# A nanobody against the leucine and lysine face of TusA

A lysine stands at the centre of this site on the sulfurtransferase TusA from Rhodobacterales, with a patch of leucines on one side and more positive charge on the other. The binder was a 118-residue nanobody, numbered sequentially along its chain. All structures and binding effects described here were computed, not measured, and may be mistaken.

Target sequence: MEPTLTIDARGLLCPLPVLKLQKRIKSLAAGNVLELIADDPAAVIDVPHYCNESGNELVKTEERETSTAYFVRKIA

Starting nanobody: QVQLQESGGGLVQAGGSLRLSCAASGYTSGIELYGWYRQAPGKEREFVAAIDDDGNTDYADSVKGRFTISRDNAKNTVYLQMNSLKPEDTAVYYCAADRRYSDDGGYWGQGTQVTVSS

This is the structural model for those sequences.
């Protein structure tokens, strides 16, 4: 899956990765996908929670060696 | 590179106030987010407050109503006004910052000690 925007939030502790996601997803058109890369384990809980509350869709997560990528679709 | 330097920590009695500052230097254009975190001995670093470049704020439940985060973009400085301090607020307080178009994650300061005596 090819995201429209990738943001690197490694080295940040929650909630900062989600705050960055929330702010940057505003610039995307509906249907576009944002990739958030985070290494704080709390993001495993916080990103799905943000998606549920915001109405944006968590389309997949991808485990990487030292981080996790969260793919979030902007919903119109 | 962005360098962050905290200041304003110290010893204060319970019920008192302190104001922390965090000055950003280096390549500071485009800093989108500032945050304050704290770490007490033997505990994990925990979130305190955050502010974005539009002035939106977020606070940990344990400090809501007592602490206020603010920023002065002209000085590249973020502040934490801490009122009604309690002994459980004793910790090293760290400033964090993240740039809008960062490719290397966030930046952290070295911390400033806050000690609240009963």
């Amino acid at each position: 899956m090819e995201p429209t925007l990738t943001i690197d939030a490694r080295g940040l502790l929650c909630p900062l990765p989600v705050l960055k996601l929330q702010k940057r997803i505003k610039s995307l058109a509906a249907g576009n996908v944002l990739e958030l890369i985070a290494d704080d384990p709390a993001a495993v809980i916080d990103v799905p929670h943000y998606c549920n509350e915001s109405g944006n869709e968590l389309v997949k997560t991808e485990e990487r060696e030292t981080s996790t990528a969260y793919f979030v679709r902007k919903i119109a | 590179q962005v360098q962050l330097q905290e200041s304003g920590g110290g010893l204060v009695q319970a019920g008192g106030s302190l104001r922390l500052s965090c000055a950003a230097s280096g390549y500071t254009s485009g800093i989108e987010l500032y945050g304050w975190y704290r770490q007490a001995p033997g505990k994990e670093r925990e979130f305190v407050a955050a502010i974005d470049d539009d002035g939106n704020t977020d606070y940990a439940d344990s400090v809501k109503g007592r602490f206020t985060i603010s920023r002065d973009n002209a000085k590249n400085t973020v502040y934490l006004q801490m009122n009604s301090l309690k002994p459980e607020d004793t910790a090293v307080y760290y400033c964090a910052a993240d740039r809008r178009y960062s490719d290397d994650g966030g930046y952290w300061g070295q911390g400033t000690q806050v000690t609240v005596s009963s």

In the starting model, the target's Lys20 formed salt bridges with the binder's Glu32 and Asp98, and its Lys23 with Asp53 and Asp54. Framework residues Tyr37, Arg45, Phe47 and Trp108 covered the target's Leu13, Pro15 and Leu16. Each variant was built on the best design so far, called the reference.

## The basic helix and its flanking loop

D53F, in CDR2, ranked worse than the starting design. Asp53 had paired with the target's Lys23, and a phenyl ring cannot make that salt bridge. This probably explains the result, although the variant had no reliable pose to inspect.

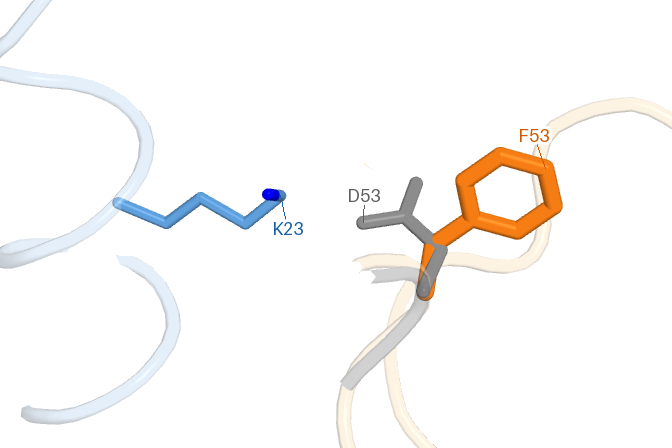
D53F laid onto the reference pose near target Lys23, with the old side chain gray, the new one orange and target residues blue. The close-ups each come from a single predicted structure, whose polar contacts are dashed; some don't hold up in repeat predictions, and the text doesn't count them.

A50L in CDR2, with D98S and G106D in CDR3, was a far poorer predicted binder. Ala50 had grazed the target's Leu16 and Leu19, Gly106 had grazed Arg10 and Leu12, and Asp98 had lain against Leu12 and Lys20. Larger side chains at 50 and 106 may have crowded the interface, but no dependable model emerged to separate the causes.

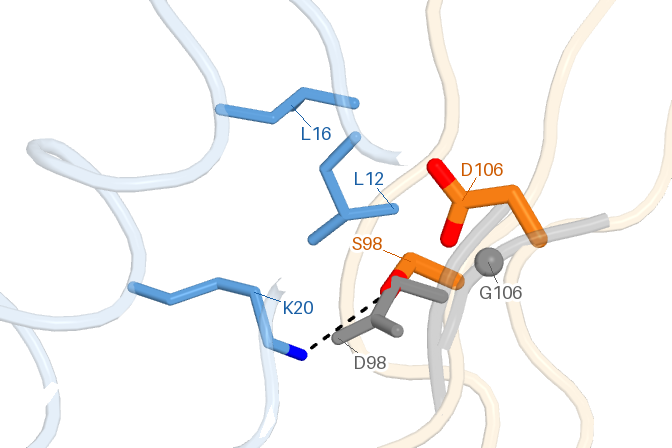
D98S and G106D with target Leu12, Leu16 and Lys20.

Y34M in CDR1 and G105L in CDR3 together underperformed in silico. Tyr34 had made no consistent target contact, and Gly105 had only brushed Asp8 and Arg10. The old contacts did not explain the loss, and the new pose was uncertain.

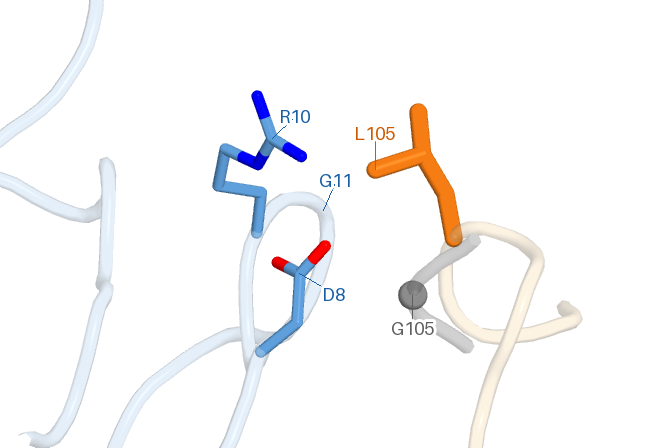
G105L with target Asp8, Arg10 and Gly11.

The predicted effect of D52R in CDR2 with D98I was strongly negative. Arginine put a positive charge near the target's Lys23, while isoleucine removed a salt bridge to Lys20 and added branching close to the backbone. Either could have mattered, and the complex was not confidently modelled.

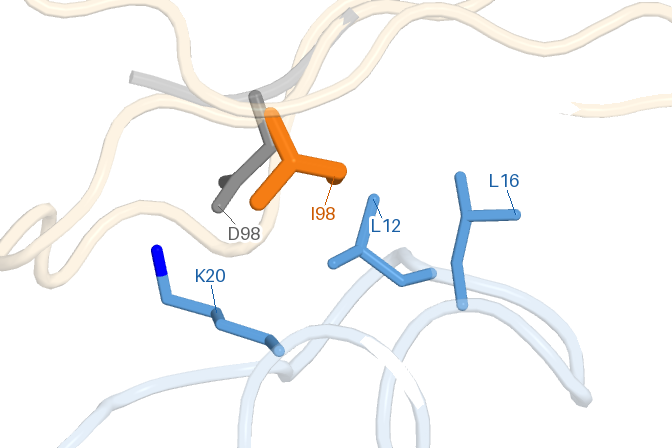
D98I laid onto the reference pose, with target Leu12, Leu16 and Lys20.

E32F in CDR1, combined with D52S and D54V in CDR2, ranked far worse. Glu32 and Asp54 had formed salt bridges with the target's Lys20 and Lys23 respectively, and Asp52 had lain near Lys23. No pose was trustworthy, but stripping so much negative charge from opposite a basic helix was a plausible cause.

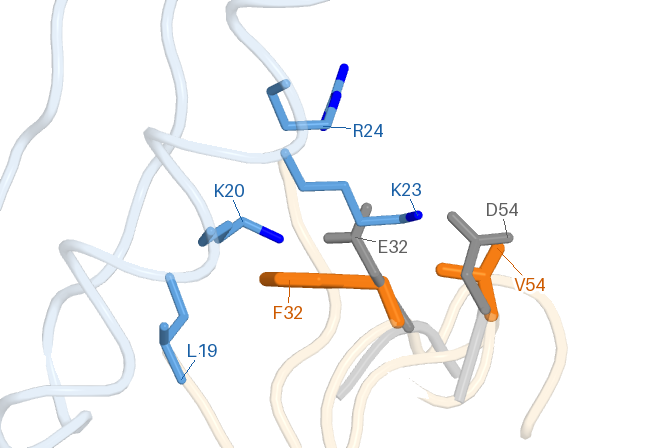
E32F and D54V laid onto the reference pose, with target Leu19, Lys20, Lys23 and Arg24.

E32N with D104F in CDR3 was predicted to be harmful. Asparagine was shorter than Glu32 and lacked the charge to pair with the target's Lys20, whereas Asp104 had held no steady contact. That made position 32 the likelier cause, though the variant could not be placed with confidence.

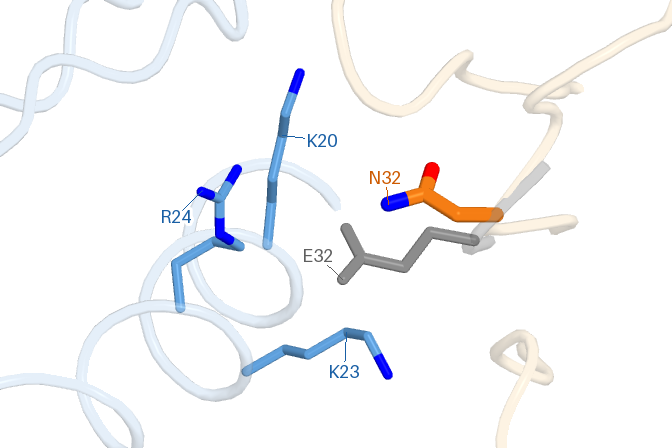
E32N with target Lys20, Lys23 and Arg24.

## CDR3 and the leucine patch

D104E alone was predicted to be harmless. The longer side chain kept its charge and just reached the target's Asp8, without forming a useful interaction. The starting design remained the reference.

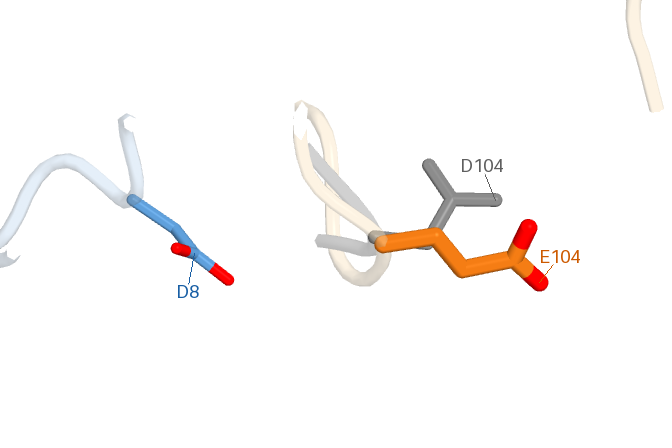
D104E with target Asp8.

D98L ranked better and became the reference. Leucine gave up the salt bridge to the target's Lys20 but still packed against that residue and Leu12, and it also reached Ala9. Elsewhere, the binder's Trp108 gained contact with Leu12, while Arg100 lost a backbone hydrogen bond to Arg24. A lysine's stem is hydrocarbon, so this spot probably offered a mostly nonpolar surface, better suited to leucine than to a carboxylate.

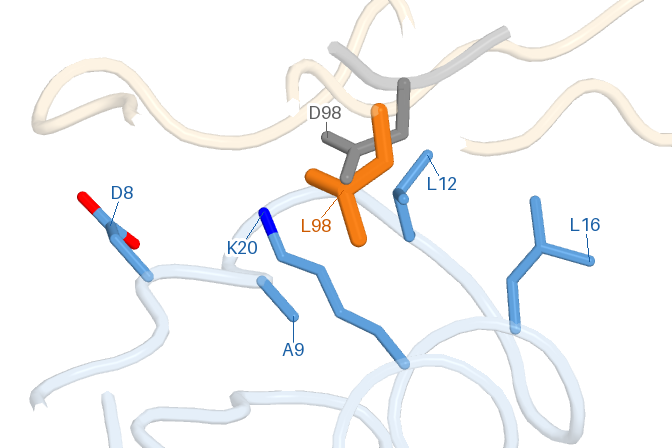
D98L with target Asp8, Ala9, Leu12, Leu16 and Lys20.

D58F in CDR2, together with L98S, outperformed that design in silico and was carried forward. Both Asp58 and Phe58 lay against the target's Leu19, but the ring offered it a larger nonpolar partner. Ser98 lost Ala9, kept Leu12 and Lys20, and hydrogen-bonded to the lysine. The binder's Glu32 and Asp52 both lost contact with Lys23. Phe58 may have supplied the gain, but neither replacement was tested alone.

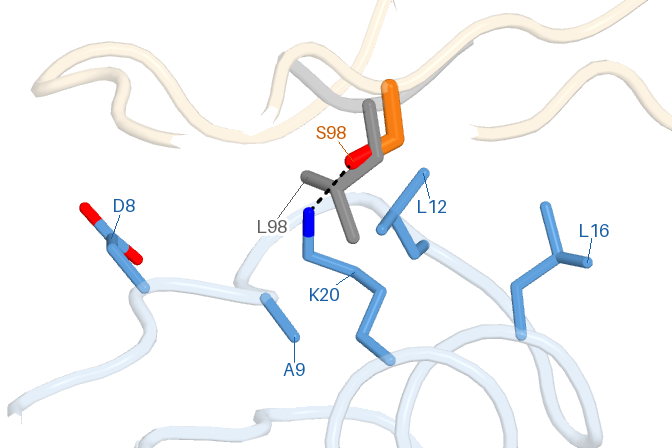
L98S with target Asp8, Ala9, Leu12, Leu16 and Lys20.

Combining D54G with S98E and Y101L in CDR3 gave a far poorer predicted binder. Glycine removed a salt bridge to the target's Lys23, and glutamate brought a long, charged side chain next to Leu12. Tyr101 had only skimmed Arg24. Without a credible pose, the loss could not be assigned to one replacement.

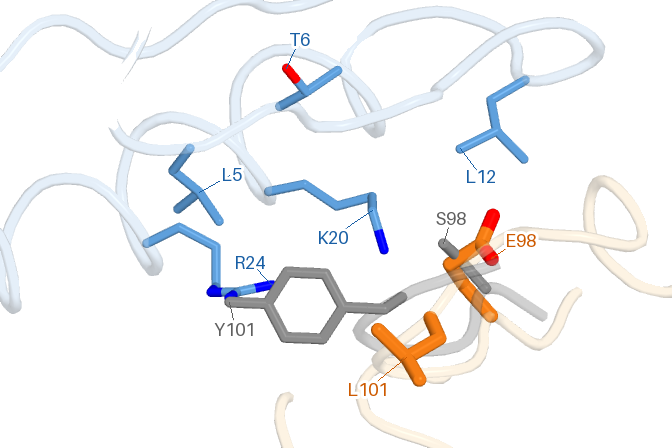
S98E and Y101L with target Leu12, Lys20 and Arg24.

Y101D left the ranking essentially unchanged and was not kept. Aspartate might have paired with the target's Arg24, but like tyrosine it made only glancing contact. The binder's Glu32 regained packing against Lys23, with no evident benefit.

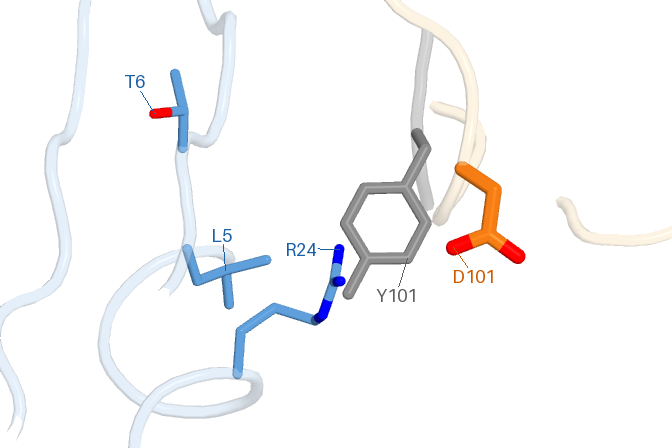
Y101D with target Leu5, Thr6 and Arg24.

D104E, tried on this newer reference, was again neutral in silico and was not kept. Both acids merely brushed the target's Asp8, as expected for a position at the edge of the interface.

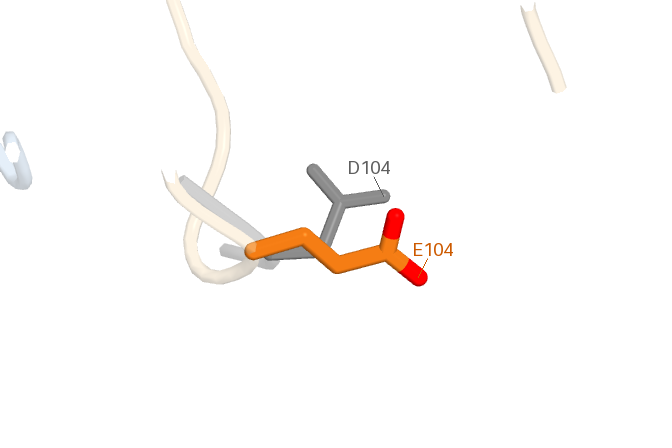
D104E, with no target residue close enough to be drawn.

## CDR1 and CDR2 along the helix

L33Y in CDR1, with D54N and F58Q, ranked about level with the reference, which stayed in place. Tyr33 kept leucine's contacts with the target's Leu19 and Lys20 and extended to Leu16, and Gln58 still lay against Leu19. Asn54 lost the salt bridge to Lys23, but the binder's Asp52 formed one, and Glu32 packed against the same lysine. Neighbouring acids thus seemed able to cover for each other, though gains and losses may also have cancelled.

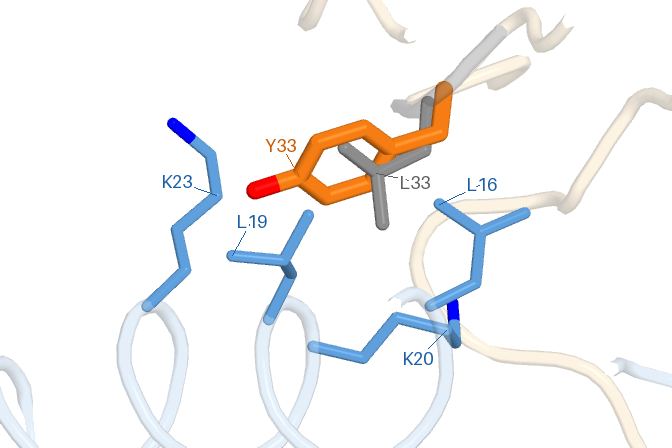
L33Y with target Leu16, Leu19, Lys20 and Lys23.

E32K, D52L and G106L together were predicted to be very harmful. Glu32 had formed salt bridges with the target's Lys20 and Arg24, which a lysine would be expected to repel. Leu52 removed an acid near Lys23, and Leu106 added bulk where glycine's backbone had hydrogen-bonded to that of Arg10. All were plausible causes, and the pose was too uncertain to distinguish them.

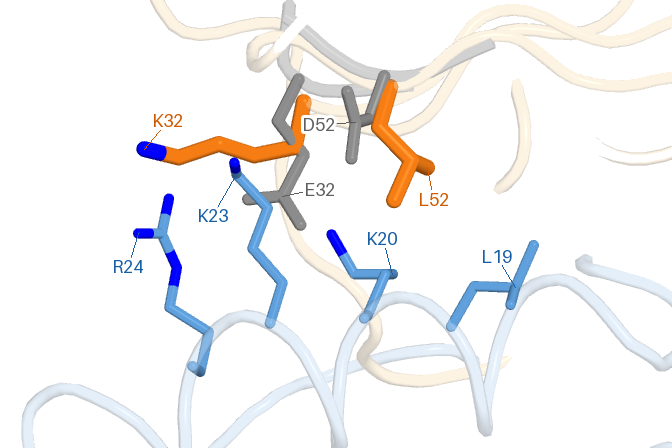
E32K and D52L laid onto the reference pose, with target Leu19, Lys20, Lys23 and Arg24.

## CDR3 between Ala9 and Arg24

S98L, Y101D and S102G, all in CDR3, ranked far better and became the reference. Leu98 traded serine's hydrogen bond to the target's Lys20 for renewed packing on Ala9. The binder's Glu32 now packed against Lys20 and Lys23 and gained a salt bridge to the latter. Asp101 and Gly102, like their predecessors, only grazed Arg24 and Asp8 respectively. The earlier single replacements pointed to Leu98 more than Asp101, though glycine may also have helped the loop settle.

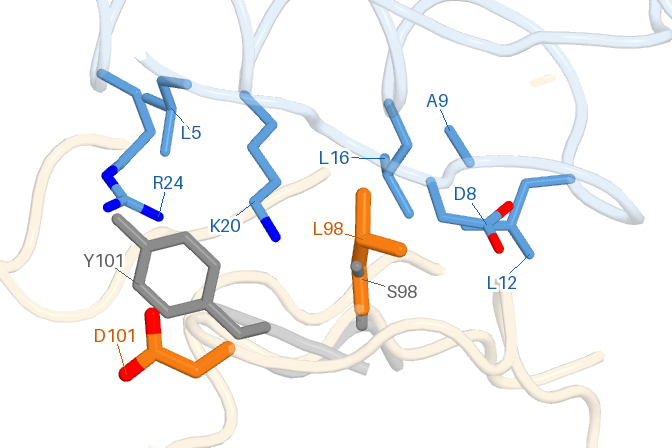
S98L and Y101D with target Ala9, Leu12, Lys20 and Arg24.

F58Y with L98S had a negative predicted effect, so the reference stood. Tyrosine packed on the target's Leu19 as phenylalanine had, while serine again exchanged Ala9 for a hydrogen bond to Lys20. The binder's Glu32 lost its packing on Lys20 and Arg24 and its salt bridge to Lys23. The smaller residue at 98 seemed the likelier cause, but the added hydroxyl at 58 could not be excluded.

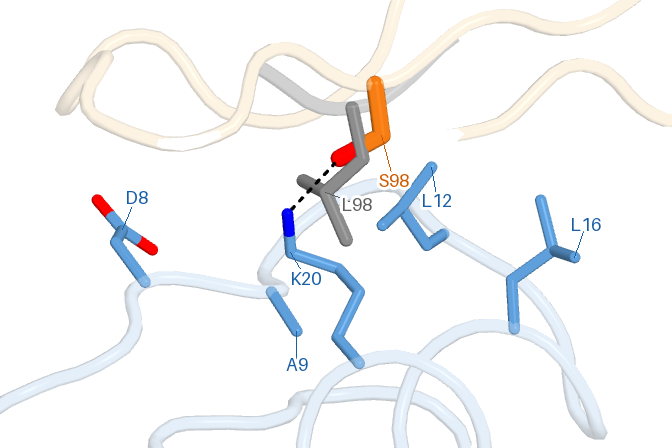
L98S with target Asp8, Ala9, Leu12, Leu16 and Lys20.

## What the site asks of a binder

The best design carried D58F, D98L, Y101D and S102G. It ranked far better than the start, and its interface was modelled with confidence.

Final nanobody: QVQLQESGGGLVQAGGSLRLSCAASGYTSGIELYGWYRQAPGKEREFVAAIDDDGNTFYADSVKGRFTISRDNAKNTVYLQMNSLKPEDTAVYYCAALRRDGDDGGYWGQGTQVTVSS

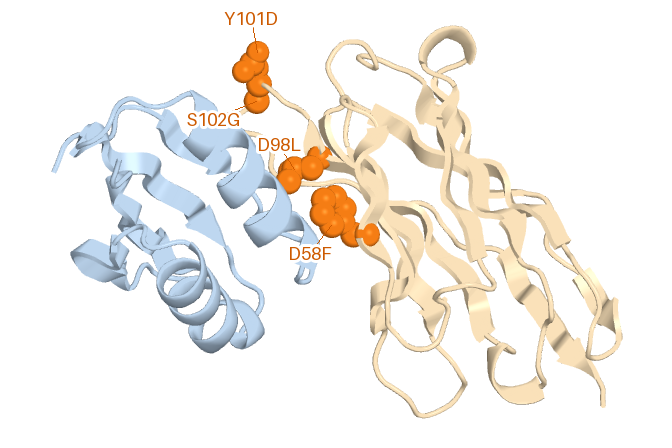
The final complex, with the target pale blue, the binder pale orange and side chains that differ from the start as orange spheres.

The predictions favored nonpolar packing on the target's leucines, bordered by acids facing its lysines. The clearest preference was for leucine at binder position 98, against Ala9, Leu12 and the stem of Lys20. Phenylalanine at 58 suited Leu19, although the evidence was indirect and glutamine was tolerated in combination. Position 33 accommodated leucine or tyrosine against Leu19 and Lys20. Framework residues Tyr37, Arg45, Phe47 and Trp108 held the target's Gly11 to Leu16 stretch and were never varied, while the backbone of Arg99 and Arg100 hydrogen-bonded to Lys20.

The predictions also favored keeping Glu32 and the aspartates at 52 to 54, opposite Lys20, Lys23 and Arg24. Positions 101 and 104 mattered little in the single replacements tried. The changes to avoid, mostly judged from combined replacements, were larger side chains at Gly105 or Gly106, loss of the acid at 32 or 53, and positive charge facing the basic helix.